Side-chain swaps in a minibinder against a bacterial nucleotidyl transferase domain protein

The target was a bacterial polymerase nucleotidyl transferase domain-containing protein: MVKKKVIKIIKEFVGAVKKEGIRVDKVILYGSYAKGKEREDSDIDVAIISKDFGKDTVEEGEKLFVIAGDVNPRIEPLPISFNSYKKDLWVPLIYEIRKKGVELLV

The starting design was a 73-residue minibinder: NHEVVKGRVKALRGRIKTEDLTAEEYQGLYDEAKSIARRYIAENNVPKKDQDILHIELWRTKQAAELRIAALQ

Here is the predicted structure of the unmutated complex.
């Protein structure tokens, strides 16, 4: 079960992402926080799935990392296009996110 | 001051791009880059512009690591 404090941090980040004009289709927590194995200093691994992603992954990720630094530096965001999330099941990281991730309501 | 930290992050990214490593070692180089940049920001009064530059460099380093790890499949 994901702690309320972590959910609040993620919601603040998602709000900041939306303020930048980015649609947020899904928010998925993965990594140690999704497994319940987090330490106090663990990164909060958050996948942001968006139909707005997929055109320039370099710029898309740069924007998310800047926003995360402003909100909470423990957030490690990952931009995933809607198509990649649906189609790239053979990519190990996407498989982990789909199978072991915790989707949060936005 | 942030130029030295930026250079260290770039050097780690260069190793990721050129060395034949294990998935764990690629991840380790990215983790080191994160530690260096985050410690510098936490321990200094780093202007927002310079913080943004370092966060951009971390994303680029993460991408490089993920590409090399994916190529090991």
């Amino acid at each position: 079960m994901v702690k309320k404090k972590v959910i609040k941090i993620i919601k603040e980040f998602v709000g900041a992402v939306k303020k930048e004009g980015i649609r947020v289709d899904k928010v998925i927590l993965y990594g140690s926080y999704a497994k319940g194995k987090e330490r106090e200093d663990s990164d909060i691994d958050v996948a942001i799935i968006s139909k707005d992603f997929g055109k320039d992954t370099v710029e898309e990720g740069e924007k998310l990392f800047v926003i995360a630094g402003d909100v909470n530096p423990r957030i490690e965001p990952l931009p995933i296009s809607f198509n990649s999330y649906k189609k790239d099941l053979w990519v190990p990281l996407i498989y982990e996110i789909r199978k072991k991730g915790v989707e949060l309501l936005v | 001051n942030h130029e030295v930290v930026k250079g260290r992050v770039k050097a780690l990214r260069g190793r990721i791009k050129t060395e034949d490593l294990t998935a764990e070692e690629y991840q380790g180089l990215y983790d080191e880059a994160k530690s260096i940049a985050r410690r510098y920001i936490a321990e200094n009064n780093v202007p927002k512009k310079d913080q943004d530059i370092l966060h951009i460099e971390l994303w680029r380093t993460k991408q490089a690591a993920e590409l090399r790890i994916a190529a090991l499949q």

The target site combined a helical face, including Val58, Phe65 and Val66, with a strand bearing Glu76, Leu78 and Pro79. Target Asp43, Glu62 and Asp70 added further negative charge. The binder met this surface mainly with its second and third helices. Nothing was tested at the bench, so all structures and binding effects are model predictions. Each variant was compared with the baseline, the best design up to that point.

1. Y30K replaced binder Tyr30, which lay against target Glu76 and hydrogen-bonded to it. The result was likely a poorer binder than the baseline. The model could not place it reliably, so contacts offer no explanation.

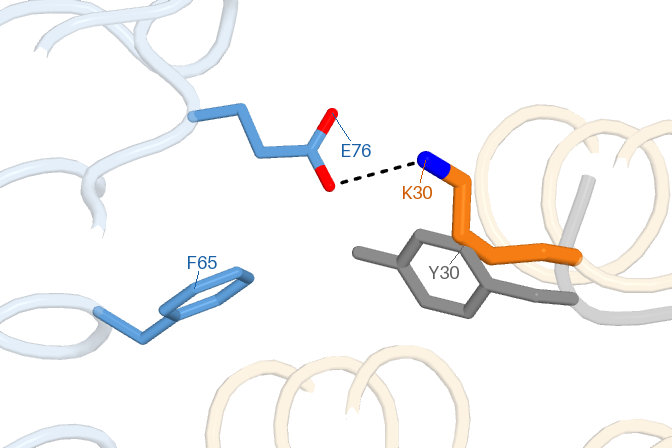
Y30K near target Phe65 and Glu76, with the old side chain gray, the new one orange and target residues blue. Each close-up shows one of several predicted models, with close polar atoms joined by dashes; the text goes by what most predictions agree on, which may be fewer bonds.

2. L58Y and W59F changed neighbors on the binder's third helix. Leu58 touched target Phe65, while Trp59 nestled among target Val58, Gly61, Glu62, Phe65, Leu78 and Pro79 and hydrogen-bonded to the backbone at Thr57 and Val58. The variant was predicted to stick worse than the baseline. Its pose was uncertain. Phenylalanine lacks the indole NH, but either swap could have been responsible.

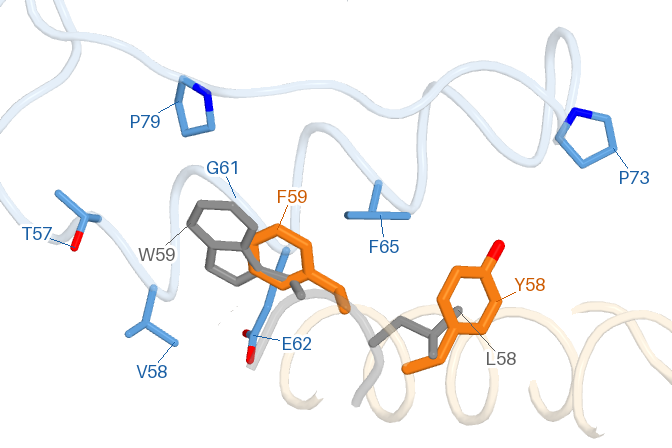
L58Y and W59F among target residues including Val58, Gly61, Phe65 and Pro79.

3. K48G and L58P replaced the binder lysine paired with target Asp70 and the leucine against target Phe65. The target was expected to find this a far looser partner. No dependable pose emerged, though glycine and proline could both destabilize the third helix.

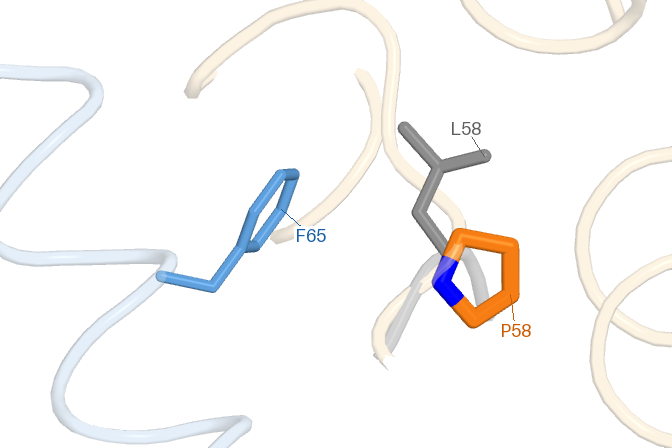
L58P beside target Phe65.

4. H55R altered binder His55, which rested on target Phe65 and Gly69. For predicted binding, the swap was highly beneficial, and it entered the baseline. Arg55 kept the same neighbors, and binder Glu66 now reached target Leu93. A long, positive side chain may suit this acidic site, though no new salt bridge appeared.

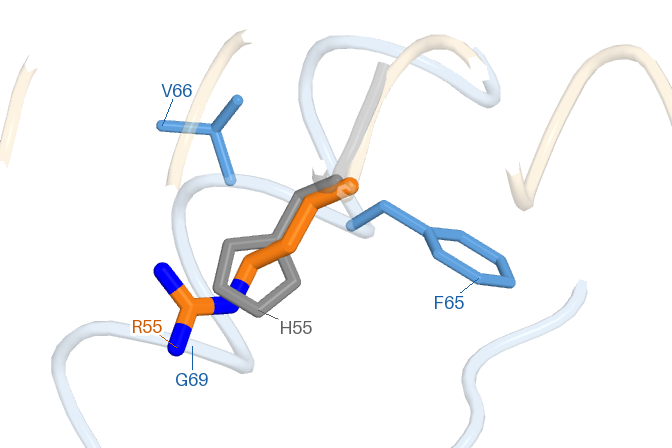
H55R against target Phe65, Val66 and Gly69.

5. K48L and D52N changed binder Lys48, salt-bridged to target Asp70, and binder Asp52, which touched target Val66 near that same negative charge. This form was modelled to grip far less tightly. Asn52 stayed on Val66, but Leu48 only grazed Asp70, and binder Leu58 left target Phe65. Losing the bridge probably outweighed any relief of repulsion, although the swaps were not separated.

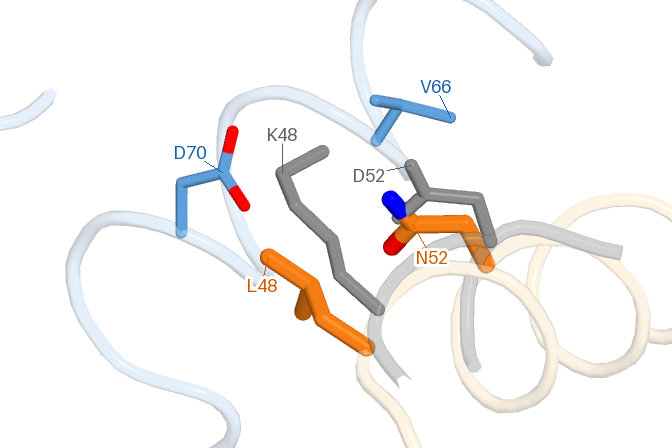
K48L and D52N near target Val66 and Asp70.

6. R38H replaced binder Arg38, which reached from the second helix to pair with target Asp43. This was likely a much poorer binder. His38 scarcely reached target Asp43 and Pro73, while binder Leu58 lost its contact and binder Gln63 its hydrogen bond. Histidine was presumably too short and too weakly charged to sustain the salt bridge.

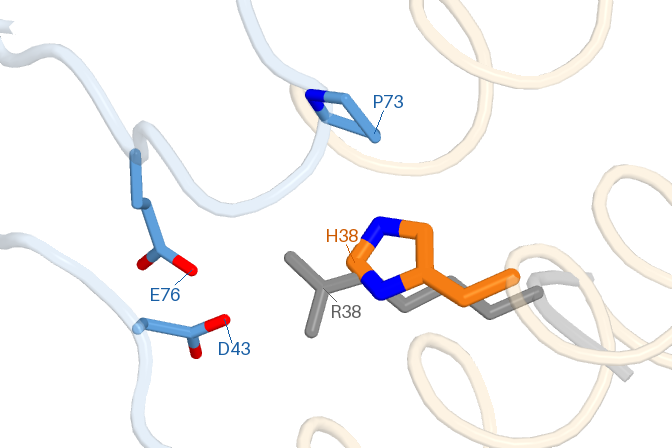
R38H near target Asp43, Pro73 and Glu76.

7. R55Y exchanged the binder arginine lying over target Phe65 and Gly69 for tyrosine. The variant was predicted to stick far worse. Tyr55 touched the same residues, so the contacts did not explain the drop. With histidine also inferior here, charge or flexibility seemed to matter more than a ring.

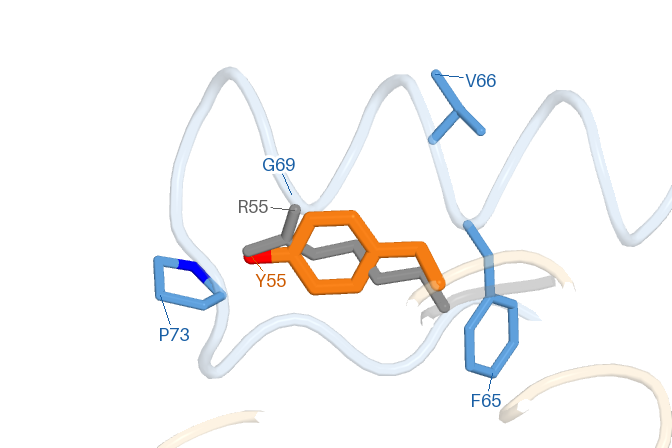
R55Y beside target Phe65, Val66, Gly69 and Pro73.

8. Y30G removed the binder side chain that leaned on target Glu76 and hydrogen-bonded to it. The target was expected to find this a much looser partner. Gly30 made no lasting contact, and binder Leu58, Gln63 and Glu66 lost interactions, although Trp59 gained one with target Thr57. Since lysine also fell short, the tyrosine probably helped seat the binder.

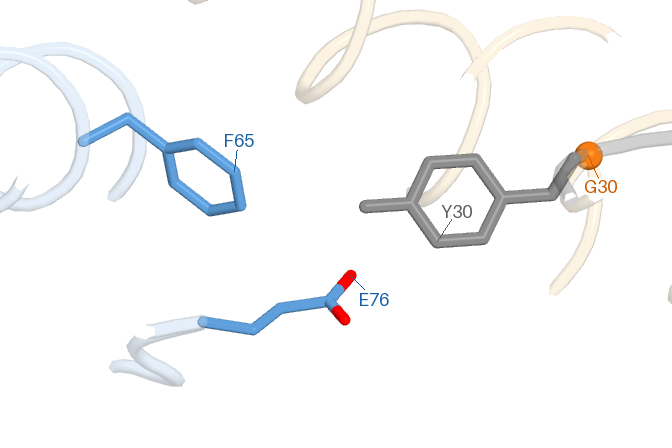
Y30G near target Phe65 and Glu76.

9. E66M changed binder Glu66, which touched target Leu93 from late in the third helix. The swap was beneficial for computed binding and joined H55R in the baseline. Met66 settled against target Leu78 instead. A nonpolar side chain plausibly suited these leucines better, and it also removed a negative charge facing an acidic site.

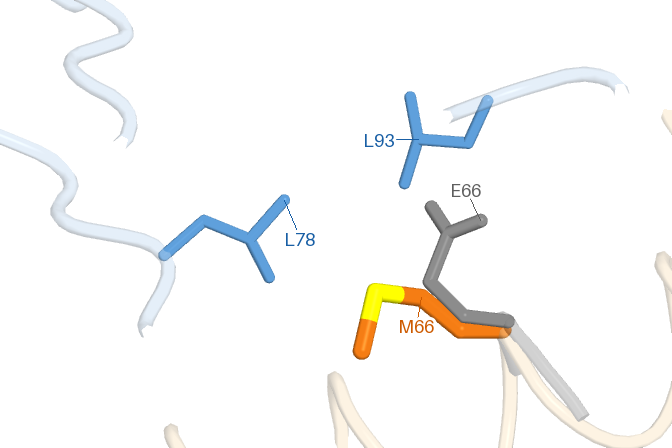
E66M with target Leu78 and Leu93.

10. L58G stripped away the binder leucine resting on target Phe65. This form was predicted to grip less tightly. Gly58 hardly met the ring, and the cost may have reflected both reduced packing and a floppier helix.

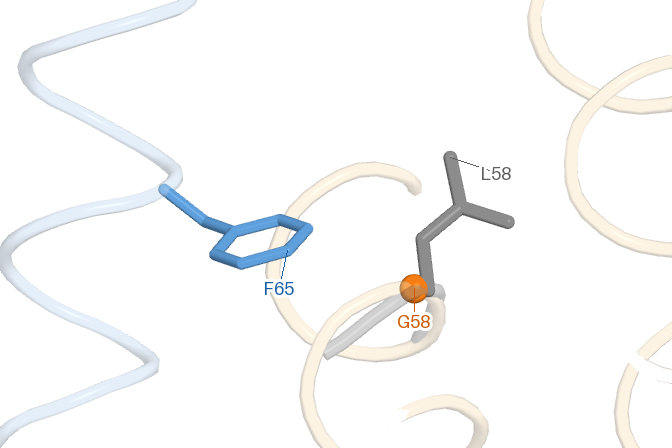
L58G next to target Phe65.

11. Q63T shortened binder Gln63, which hydrogen-bonded to target Thr57 and touched target Val58. The variant was likely a poorer binder than the baseline. Thr63 held no consistent contact, probably because it could not span the gap.

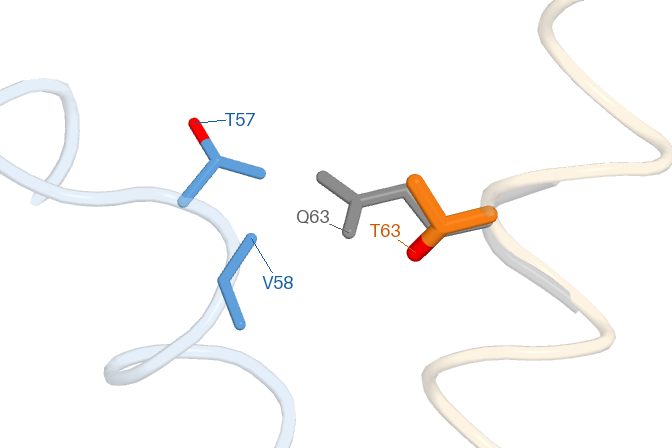
Q63T near target Thr57 and Val58.

12. W59V replaced the binder tryptophan lodged between the target's helix and strand, where it hydrogen-bonded to the backbone of target Val58. The binder bearing it was predicted to stick far worse. The model gave no trustworthy placement, but valine was presumably too small to fill that space, and its side chain cannot hydrogen-bond.

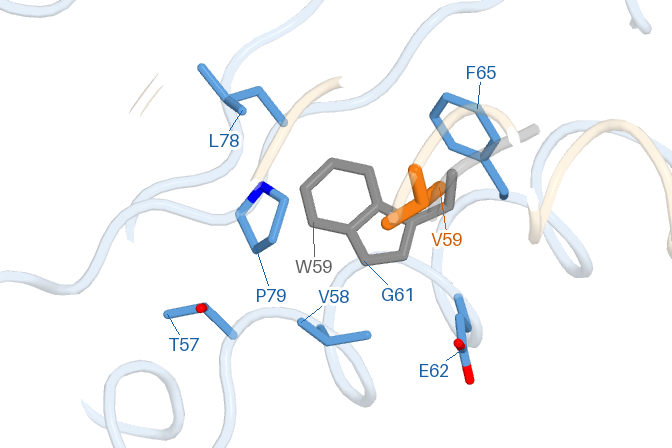
W59V among target residues including Val58, Phe65, Leu78 and Pro79.

13. R55F and R60K changed two binder arginines, the first on target Phe65 and Gly69, the second paired with target Glu62. The target was expected to find this a far looser partner. Phe55 kept its predecessor's neighbors, while Lys60 only brushed Glu62. The result echoed R55Y, but the lost salt bridge may also have contributed.

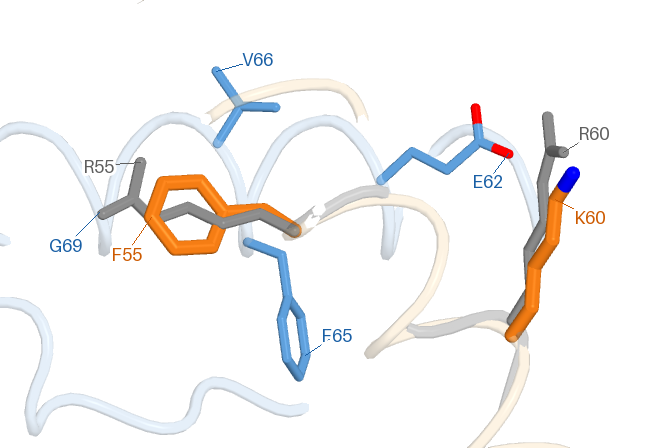
R55F and R60K with target Glu62, Phe65, Val66 and Gly69.

14. I56K and Q63L replaced binder Ile56, which lay on target Glu62 and Val66, and binder Gln63, which engaged target Thr57 and Val58. The pair was beneficial for predicted binding, and both were carried forward. Lys56 kept the same neighbors, and Leu63 packed against Thr57 and Val58 without the hydrogen bond. Binder Trp59 gained packing with target Thr57, as did binder Arg60 with target Val58. Lysine may have complemented the nearby acid, and leucine reached where threonine had not, but neither swap could be credited alone.

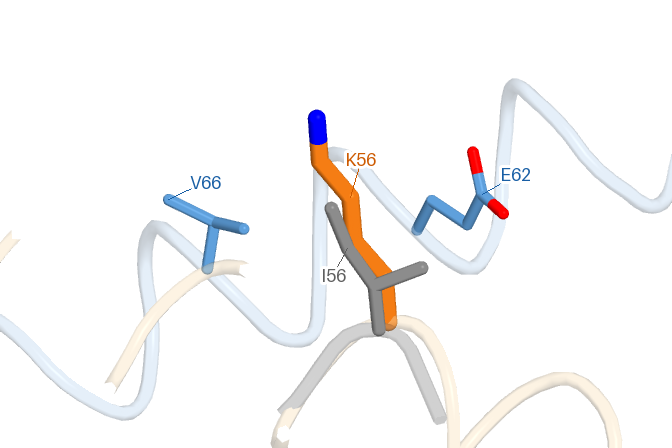
I56K beside target Glu62 and Val66.

15. K34A and R38Q neutralized two binder residues that by then both bridged target Asp43 and Glu76, with Arg38 also hydrogen-bonding to the backbone of target Pro73. This form was modelled to grip far less tightly. Neither new residue kept a stable contact, the binder shifted, and its Gln73 left target Pro92. The two charges together had probably anchored the second helix.

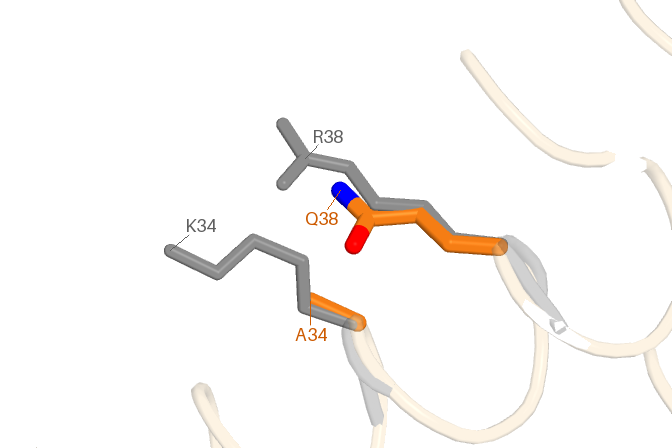
K34A and R38Q, with the old binder superimposed on the new pose.

16. K62H and M66L changed binder Lys62, which lay along target Phe65 and paired with target Glu76, and binder Met66, which touched target Leu78. For predicted binding, the pair was essentially inconsequential, and the baseline stood. His62 made only glancing contacts, while Leu66 met target Leu93. Either the salt bridge was dispensable or the swaps offset each other.

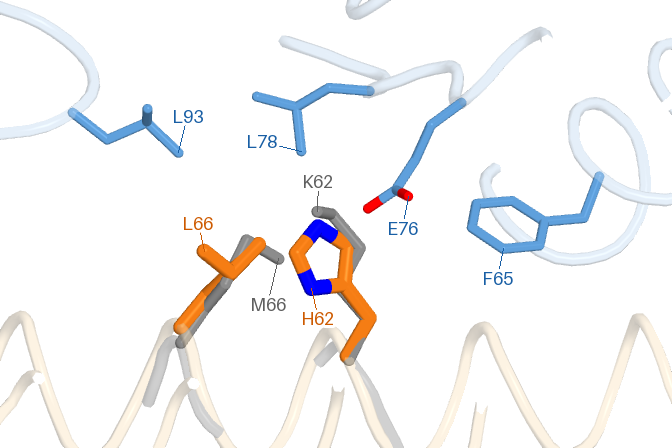
K62H and M66L with target Phe65, Glu76, Leu78 and Leu93.

The best design carried H55R, I56K, Q63L and E66M, had a confidently modelled interface, and was predicted to bind far better than the start: NHEVVKGRVKALRGRIKTEDLTAEEYQGLYDEAKSIARRYIAENNVPKKDQDILRKELWRTKLAAMLRIAALQ

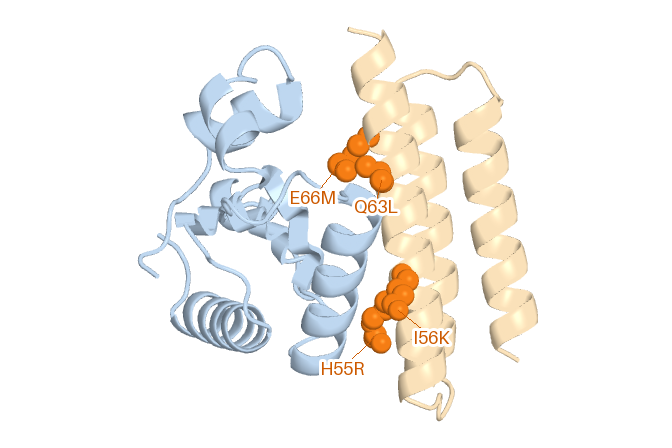
The final complex, with the target pale blue, the binder pale orange and side chains that differ from the start as orange spheres.

Overall, the predictions favored a hydrophobic center surrounded by positive charge. At the center, binder Trp59 filled the space between the target's helix and strand, with binder Leu58 against target Phe65. Binder position 66 did better with methionine than glutamate. Position 63 seemed to need reach, and leucine there was favored together with lysine at 56.

Around that center, the model preferred binder Tyr30 against target Glu76, binder Arg38 toward target Asp43, and arginine over histidine or tyrosine at binder position 55. Binder Lys34, Lys48 and Arg60 also looked worth keeping for their salt bridges, though each was changed only alongside another residue, and the case for binder Lys62 was weaker. The predictions argued against shrinking the tryptophan, removing the positive charges facing target Asp43 and Asp70, and putting glycine or proline at contact positions in the binder's helices.